# Designing a minibinder for a bacterial acyl-CoA thioesterase

The target is a bacterial acyl-CoA thioesterase.

Target sequence: MTALEGAWYEPTQRPMARVELVKLQVYFSDCDPLGIAGQSSYFRWYDAASRIYFERCGVPPWRELEKSRGIIGTPLLEVASQFFDSLDPGDPIEIETSIVRWEPKVFTQRHVLYRHGQRHAEGEEKRVFASRDPQTGRVYAIPIPDDIRASCQ

Starting binder: GYFRVQYELAGETPVYAEEGDPDDPNAAQRVAEEAGEFAVPGSTLRVSPITDEEELARLPGQSDEQRAQYLALLARLAAEAQ

Modelled complex:
Amino acid sequence: MTALEGAWYEPTQRPMARVELVKLQVYFSDCDPLGIAGQSSYFRWYDAASRIYFERCGVPPWRELEKSRGIIGTPLLEVASQFFDSLDPGDPIEIETSIVRWEPKVFTQRHVLYRHGQRHAEGEEKRVFASRDPQTGRVYAIPIPDDIRASCQ
Amino acid sequence: GYFRVQYELAGETPVYAEEGDPDDPNAAQRVAEEAGEFAVPGSTLRVSPITDEEELARLPGQSDEQRAQYLALLARLAAEAQ
């Protein structure tokens, strides 16, 4: 067996990242007094889209995973967002969510927010899977579970 | 822990630090949600942890000035838009 047989002989195995389309609506409570969605609403929507993404991949709810495997969720490490256009109360929105990178502990999740087919915002989140030490209560990052990553393919 | 909050708006990039609750695993989310009121079209926001020791020693001490720079930028852009 040569060292070259295991290296990068899979150039055609580059599937598109799995995309899930999350449908939401802008509520009056999401908006500021000027009648447009506030900045905080976008980050709550990205967080909701991330949770729905895993649900659609077949990952059990975090409260169940906490009991069975000690996994409490996917806390955010870092986020970036661009804002292109405003949103009004009552606007239907669709968020295309995908995981665009898997590192050993950190995954990168991308969100593209559309209204009527037009991009209104785009976000990118870095997250980890986390557990809680039952003795100290400390939350810590764990390696990405192989079965969960496989379910999101 | 401290988070770097960086805006990009109208060619300017004010940057400041916000302290997150070290016991809250959702601290980054809270900092992002509280960073500003408006999702200004044409703007970019990034919230990331400060891990560099020189930045951690410097940026929190400069943050009042940087927040003031951000508010002045918003006021200027609002006046120019009208």

All structures and binding outcomes here are computed predictions, not experimental measurements.

## The binder's first helix and third strand

In the starting binder, helix residue A28 rests against target L76 and L77, strand residue R46 forms a salt bridge with target E78, and P49 grazes target L77 and E78. Is binding predicted to survive A to H at position 28, R to D at 46 and P to R at 49?

No, it weakens sharply, and no reliable pose emerges. Aspartate may repel target E78, and histidine may crowd the leucines. The starting design remains the baseline, which changes only when a mutant beats it.

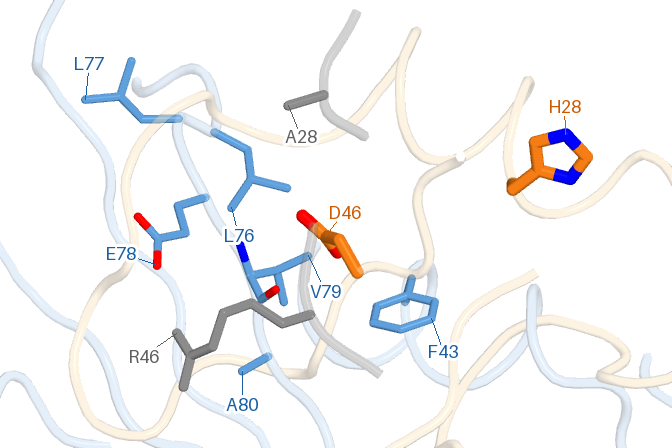
Mutations at 28 and 46, overlaid on the baseline pose near target L76, L77 and E78, with old side chains gray, new ones orange and target residues blue. Here and below, any dashes link polar atoms that lie close in one sampled model; the text follows the consensus of the predictions, so the two can differ.

Binder E33 lies against target S40 and R44, and loop residue A39 against target Q39, Y42 and F83. Is a mutant with E to L at position 33 and A to S at 39 worth pursuing?

No, it is predicted to bind worse. L33 keeps only target S40, S39 hydrogen-bonds to target A37's backbone, and binder Q29 loses its hydrogen bond. Giving up alanine's aromatic contacts may contribute.

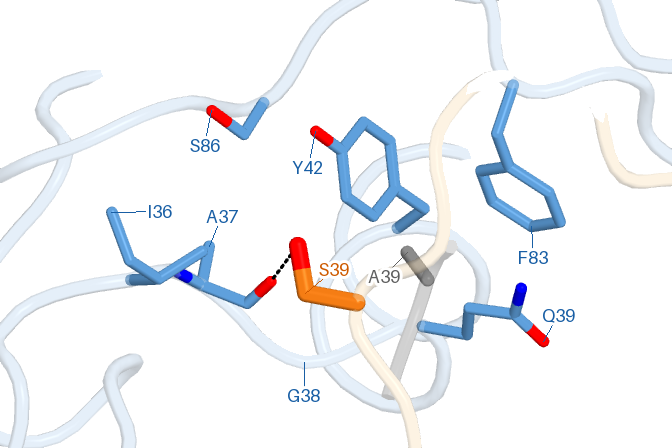
A to S at position 39, near target A37, Y42 and F83.

On the helix, binder Q29 hydrogen-bonds to target F43's backbone, A32 touches that residue, and E33 meets target S40 and R44. Do Q to R at position 29, A to V at 32 and E to L at 33 raise, lower or preserve predicted binding?

They lower it greatly, leaving no trustworthy pose. The new arginine may be repelled by target R44, or valine may not fit.

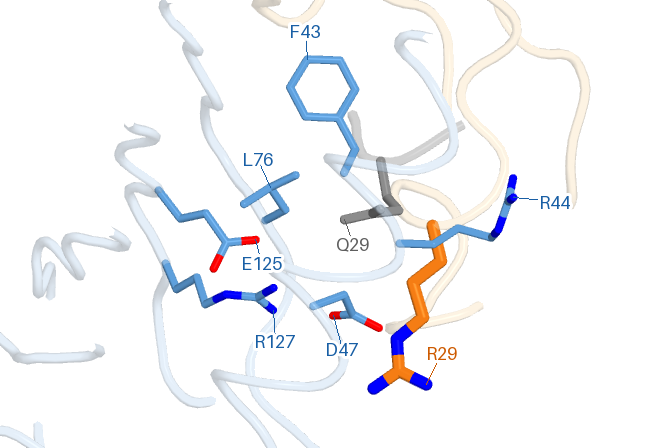
Q to R at position 29, near target F43, R44 and D47.

Binder F38 touches target D32, while L45 and V47 pair backbones with target S81 and V79, and L45 also contacts target F43. Gain, loss or wash for F to Y at position 38, L to E at 45 and V to L at 47?

A large predicted loss, with no dependable pose. Placing a charge against target F43 is a likely cost.

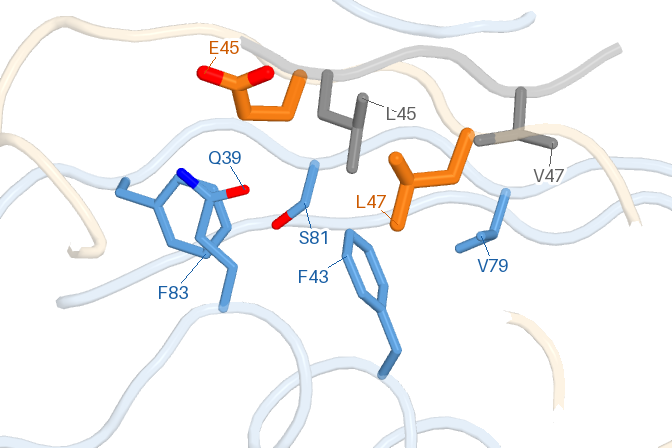
L to E at position 45 and V to L at 47, near target F43, V79 and S81.

Binder Q29 reaches target F43, D47 and L76, loop residue P41 touches target D85, and G42 pairs backbones with target F83. Good or bad for binding: Q to V at position 29, P to L at 41 and G to F at 42?

Very bad, the model predicts, and the binder shifts. V29 keeps only target L76, while L41 and F42 end up by target Q39. Losing the backbone bond to target F83 probably loosens the paired strands.

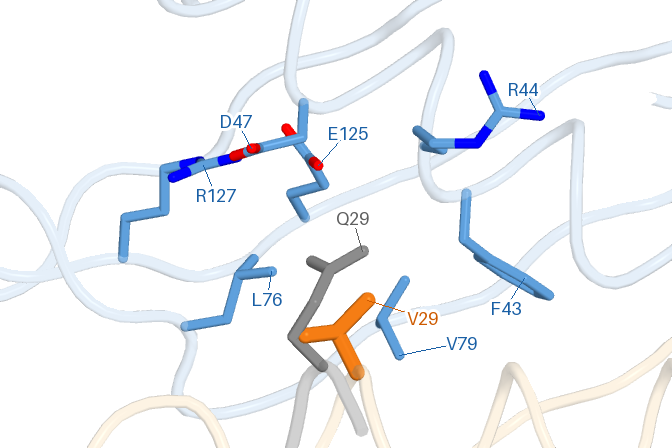
Q to V at position 29, near target F43, D47 and L76.

Binder Q29 contacts target F43, D47 and L76, E33 contacts target S40 and R44, and V40 skims target F83. Does predicted binding survive Q to Y at position 29, E to L at 33 and V to P at 40?

Yes, and it improves, so all three enter the baseline. Y29 lies against target R44, D47 and L76, L33 touches target S40 and adds a backbone hydrogen bond to it, and P40 still only skims target F83. Tyrosine may cover more surface and proline may stiffen the loop, but neither is tested alone.

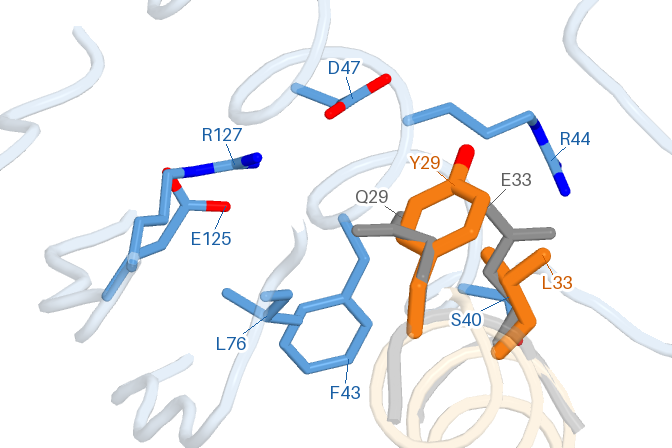
Q to Y at position 29 and E to L at 33, near target S40, R44, D47 and L76.

## Along the target's edge strand

Binder A28 sits on target L76 and L77, R46 bridges to target E78, and V47 pairs with target V79. Is a mutant with A to L at position 28, R to M at 46 and V to A at 47 worth pursuing?

No, predicted binding is far worse, without a credible pose. Methionine cannot form the salt bridge, and leucine may be too bulky.

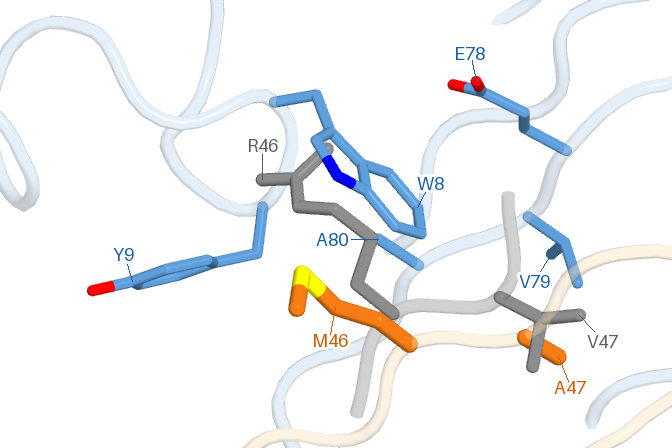
R to M at position 46 and V to A at 47, near target E78, V79 and A80.

The backbone of binder E37 now hydrogen-bonds to target S40, and that of V47 to target V79. What do E to D at position 37 and V to A at 47 do to predicted binding?

They lower it steeply. D37 hydrogen-bonds to target Q39 and S40, and A47 stays paired, but the pose shifts and binder P25, A28 and Y29 each lose a contact. The new bonds apparently cannot offset a displaced helix.

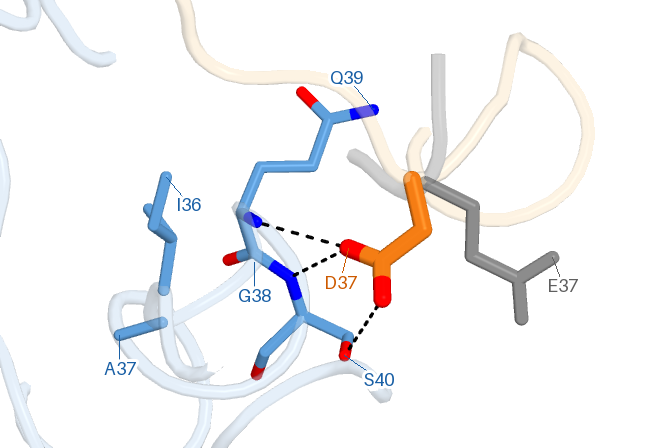
E to D at position 37, near target G38, Q39 and S40.

Binder G42 and S43 both pair with target F83's backbone, and L45 leans on target F43. Gain, loss or wash for G to I at position 42, S to Y at 43 and L to W at 45?

A heavy predicted loss, and the model finds no convincing pose. Three larger side chains may keep the strands apart.

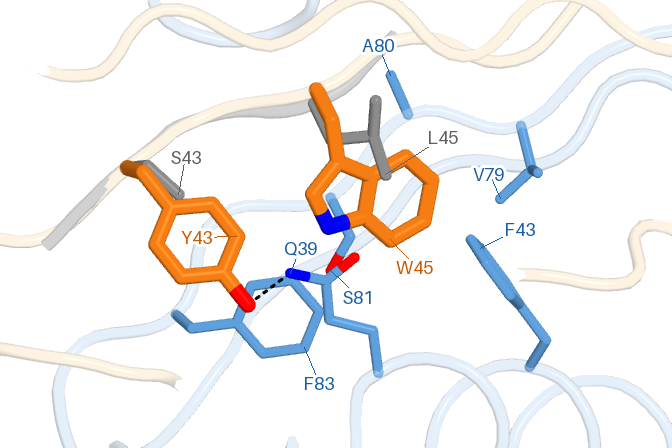
L to W at position 45 and S to Y at 43, near target F43, S81 and F83.

## The second helix, the loop and the strand

Binder P60 and Q69, in the second helix, make no lasting contact with the target. Good or bad for binding: P to L at position 60 and Q to A at 69?

Good, by prediction, and both join the baseline. Neither new residue contacts the target steadily, though binder P41 picks up target D85 and T44 lets go of target Q82. These contacts do not explain the gain, but leucine and alanine favor helices and may steady the fold.

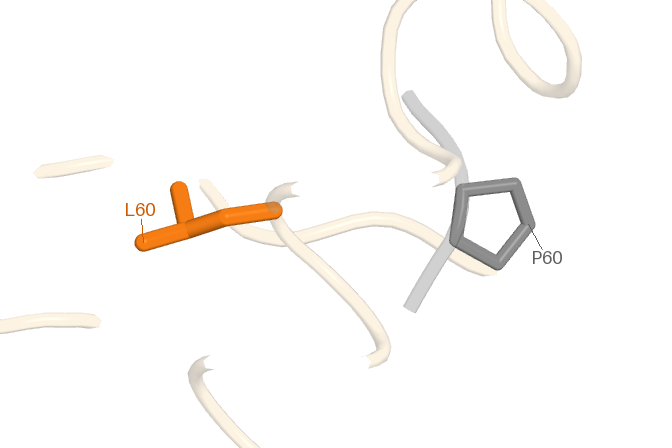
P to L at position 60, with the old binder overlaid on the new pose and no target residue near enough to draw.

Binder A32 touches target F43, and P41 touches target D85. Does predicted binding survive A to G at position 32 and P to R at 41 intact?

No, it weakens. R41 still touches target D85, without a salt bridge, while G32 only brushes target F43 and V79. Losing alanine's methyl group may loosen both the packing and the helix.

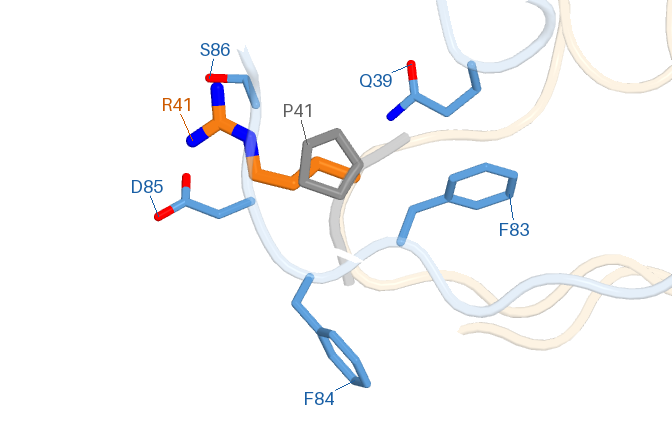
P to R at position 41, near target F83, D85 and S86.

Binder P41 rests on target D85, and R46 contacts target E78 and A80. Is a mutant with P to R at position 41 and R to P at 46 worth pursuing?

No, it is expected to bind far worse, and its pose is unreliable. Proline removes the salt bridge and probably distorts the strand.

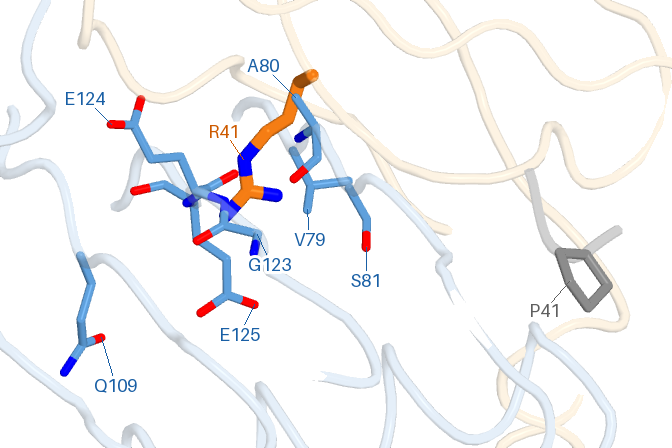
P to R at position 41, overlaid on the baseline pose, with target V79, A80 and S81 drawn.

Binder E37 and V47 make backbone hydrogen bonds to target S40 and V79, respectively. Do E to Q at position 37 and V to P at 47 raise, lower or preserve predicted binding?

They lower it drastically, and no clear pose remains. Proline lacks the amide hydrogen used in strand pairing, a plausible cause.

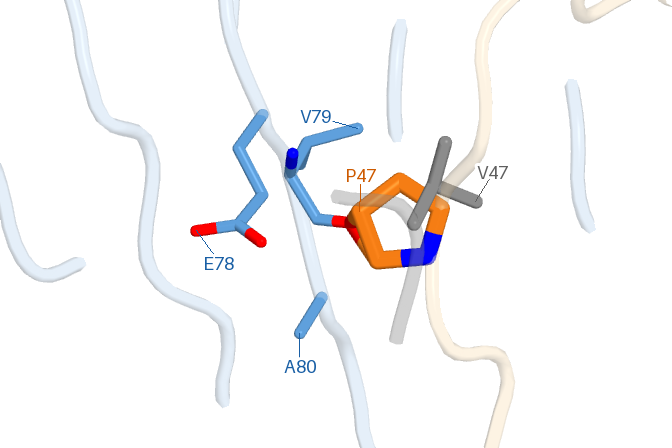
V to P at position 47, near target E78, V79 and A80.

Binder A35, in the first helix, has no stable target contact, and P41 meets target D85. Gain, loss or wash for A to V at position 35 and P to V at 41?

Roughly a wash in the prediction, so the baseline stands. V35 stays off the interface, and V41 touches target D85 and S86. Proline seems dispensable at 41.

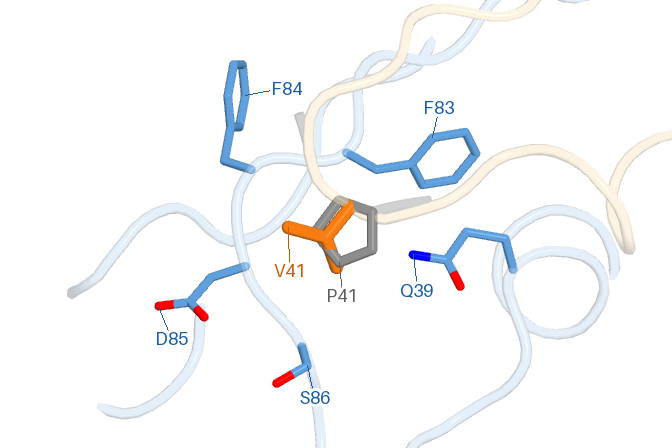
P to V at position 41, near target D85 and S86.

## Around target F43 and L76

Binder loop residue P25 touches target V139, L33 touches target S40, and L45 touches target F43. Good or bad for binding: P to H at position 25, L to N at 33 and L to W at 45?

Very bad, as modelled. H25 keeps its partner, but N33 loses its hold on target S40. W45 stays paired with target S81 yet trades target F43 for Q39 and F83, suggesting that its ring cannot fit leucine's place.

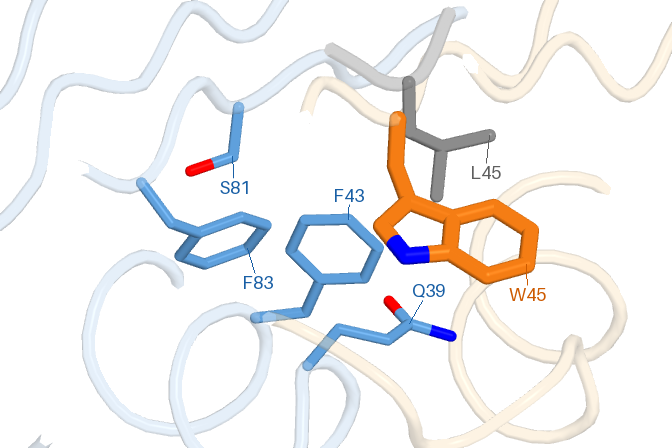
L to W at position 45, near target Q39, F43 and F83.

Binder E18, on the second strand, makes no steady target contact, Y29 now spans target F43, R44, D47 and L76, and L33 holds target S40. Does predicted binding survive E to S at position 18, Y to Q at 29 and L to E at 33?

Yes, about intact, and the baseline is kept. S18 stays off the interface, Q29 recovers its hydrogen bond to target F43's backbone, and E33 touches target R44. Either pair at 29 and 33 seems workable, which cautions against crediting the earlier gain to tyrosine and leucine.

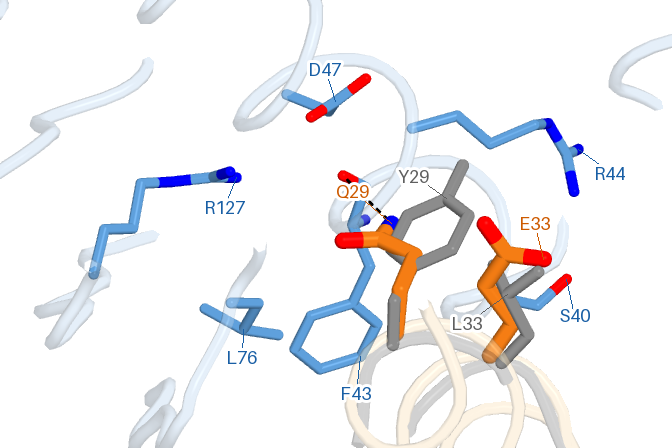
Y to Q at position 29 and L to E at 33, near target S40, F43 and R44.

Binder P25 contacts target V139, neighboring N26 has no regular partner, and P49 grazes target L77 and E78. Is a mutant with P to W at position 25, N to L at 26 and P to L at 49 worth pursuing?

No, its predicted binding is much poorer. W25 moves to target P75 and L76, and L49 pairs with target L77. The pose shifts and binder A28 and A32 lose their packing, which probably outweighs these additions.

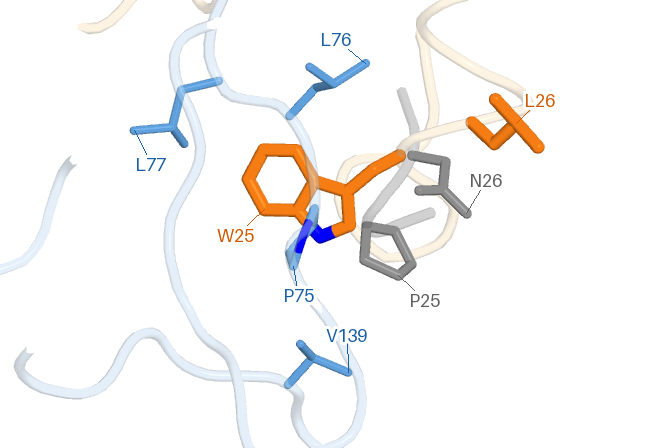
P to W at position 25 and N to L at 26, near target P75, L76 and V139.

Binder F3, on the first strand, brushes target L77, A28 sits against target L76 and L77, and S48 touches target E78. What do F to Y at position 3, A to Q at 28 and S to L at 48 do to predicted binding?

They lower it severely, leaving the pose uncertain. Crowding at 28 is again possible, though the other mutations may contribute.

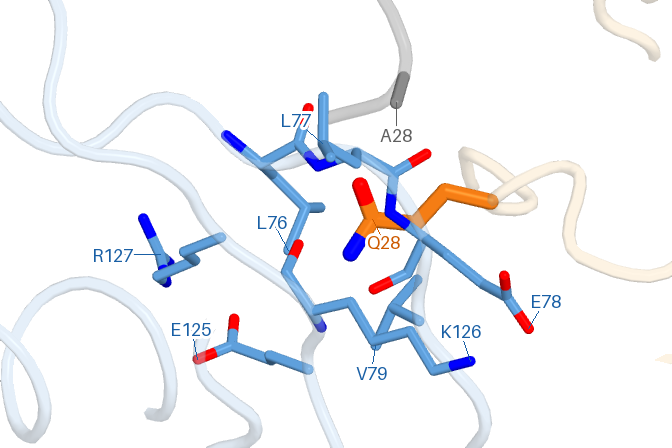
A to Q at position 28, overlaid on the baseline pose near target L76 and L77.

Binder P25 meets target V139, A28 meets target L76 and L77, and A32 meets target F43. Gain, loss or wash for P to W at position 25, A to P at 28 and A to T at 32?

A major predicted loss, with no well-defined pose. Proline and threonine may unsettle the helix, and all three mutations add bulk against the target.

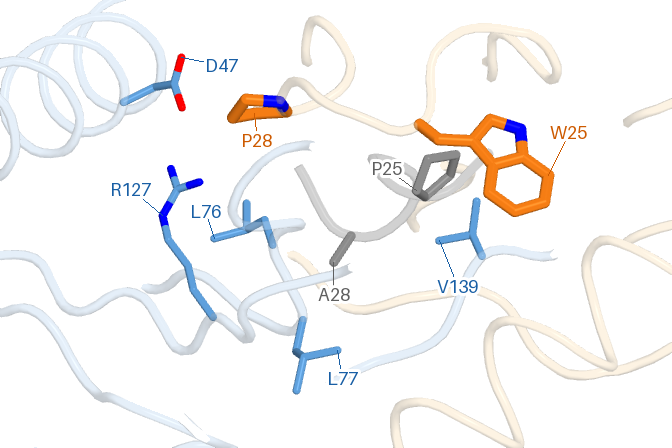
P to W at position 25 and A to P at 28, near target L76, L77 and V139.

## What this target wants from a binder

The best design carries Q to Y at position 29, E to L at 33, V to P at 40, P to L at 60 and Q to A at 69. It is predicted to bind better than the start, with a confidently modelled interface.

Final binder: GYFRVQYELAGETPVYAEEGDPDDPNAAYRVALEAGEFAPPGSTLRVSPITDEEELARLLGQSDEQRAAYLALLARLAAEAQ

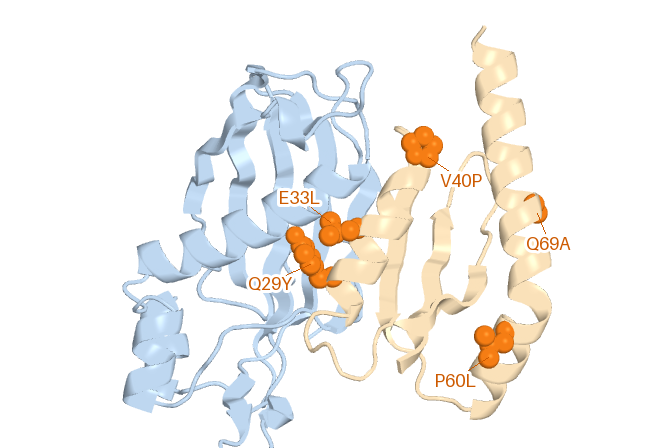
The whole final complex, with the target pale blue, the binder pale orange and side chains that differ from the start as orange spheres.

The predictions favor a binder strand whose backbone pairs with target V79, S81 and F83 through positions 47, 45, 43 and 42. They favor small residues at 42 and 43, medium hydrophobic ones at 45 (leucine) and 47 (valine), and arginine at 46 opposite target E78.

Beside that strand, they favor a close-fitting helix, with alanines at 28 and 32 against target L76, L77 and F43. It is flanked by P25 on target V139 and A39 on target F83. There is more freedom at 29 and 33, where tyrosine with leucine or glutamine with glutamate both serve, and at 41, which accepts valine. Helix-forming residues away from the interface may also help.

The predictions disfavor extra bulk at 25, 28, 32, 42 or 45, a charge at 45, proline at 46 or 47, and loss of the salt bridge. Because every mutant combines several mutations, these preferences are inferences from recurring patterns.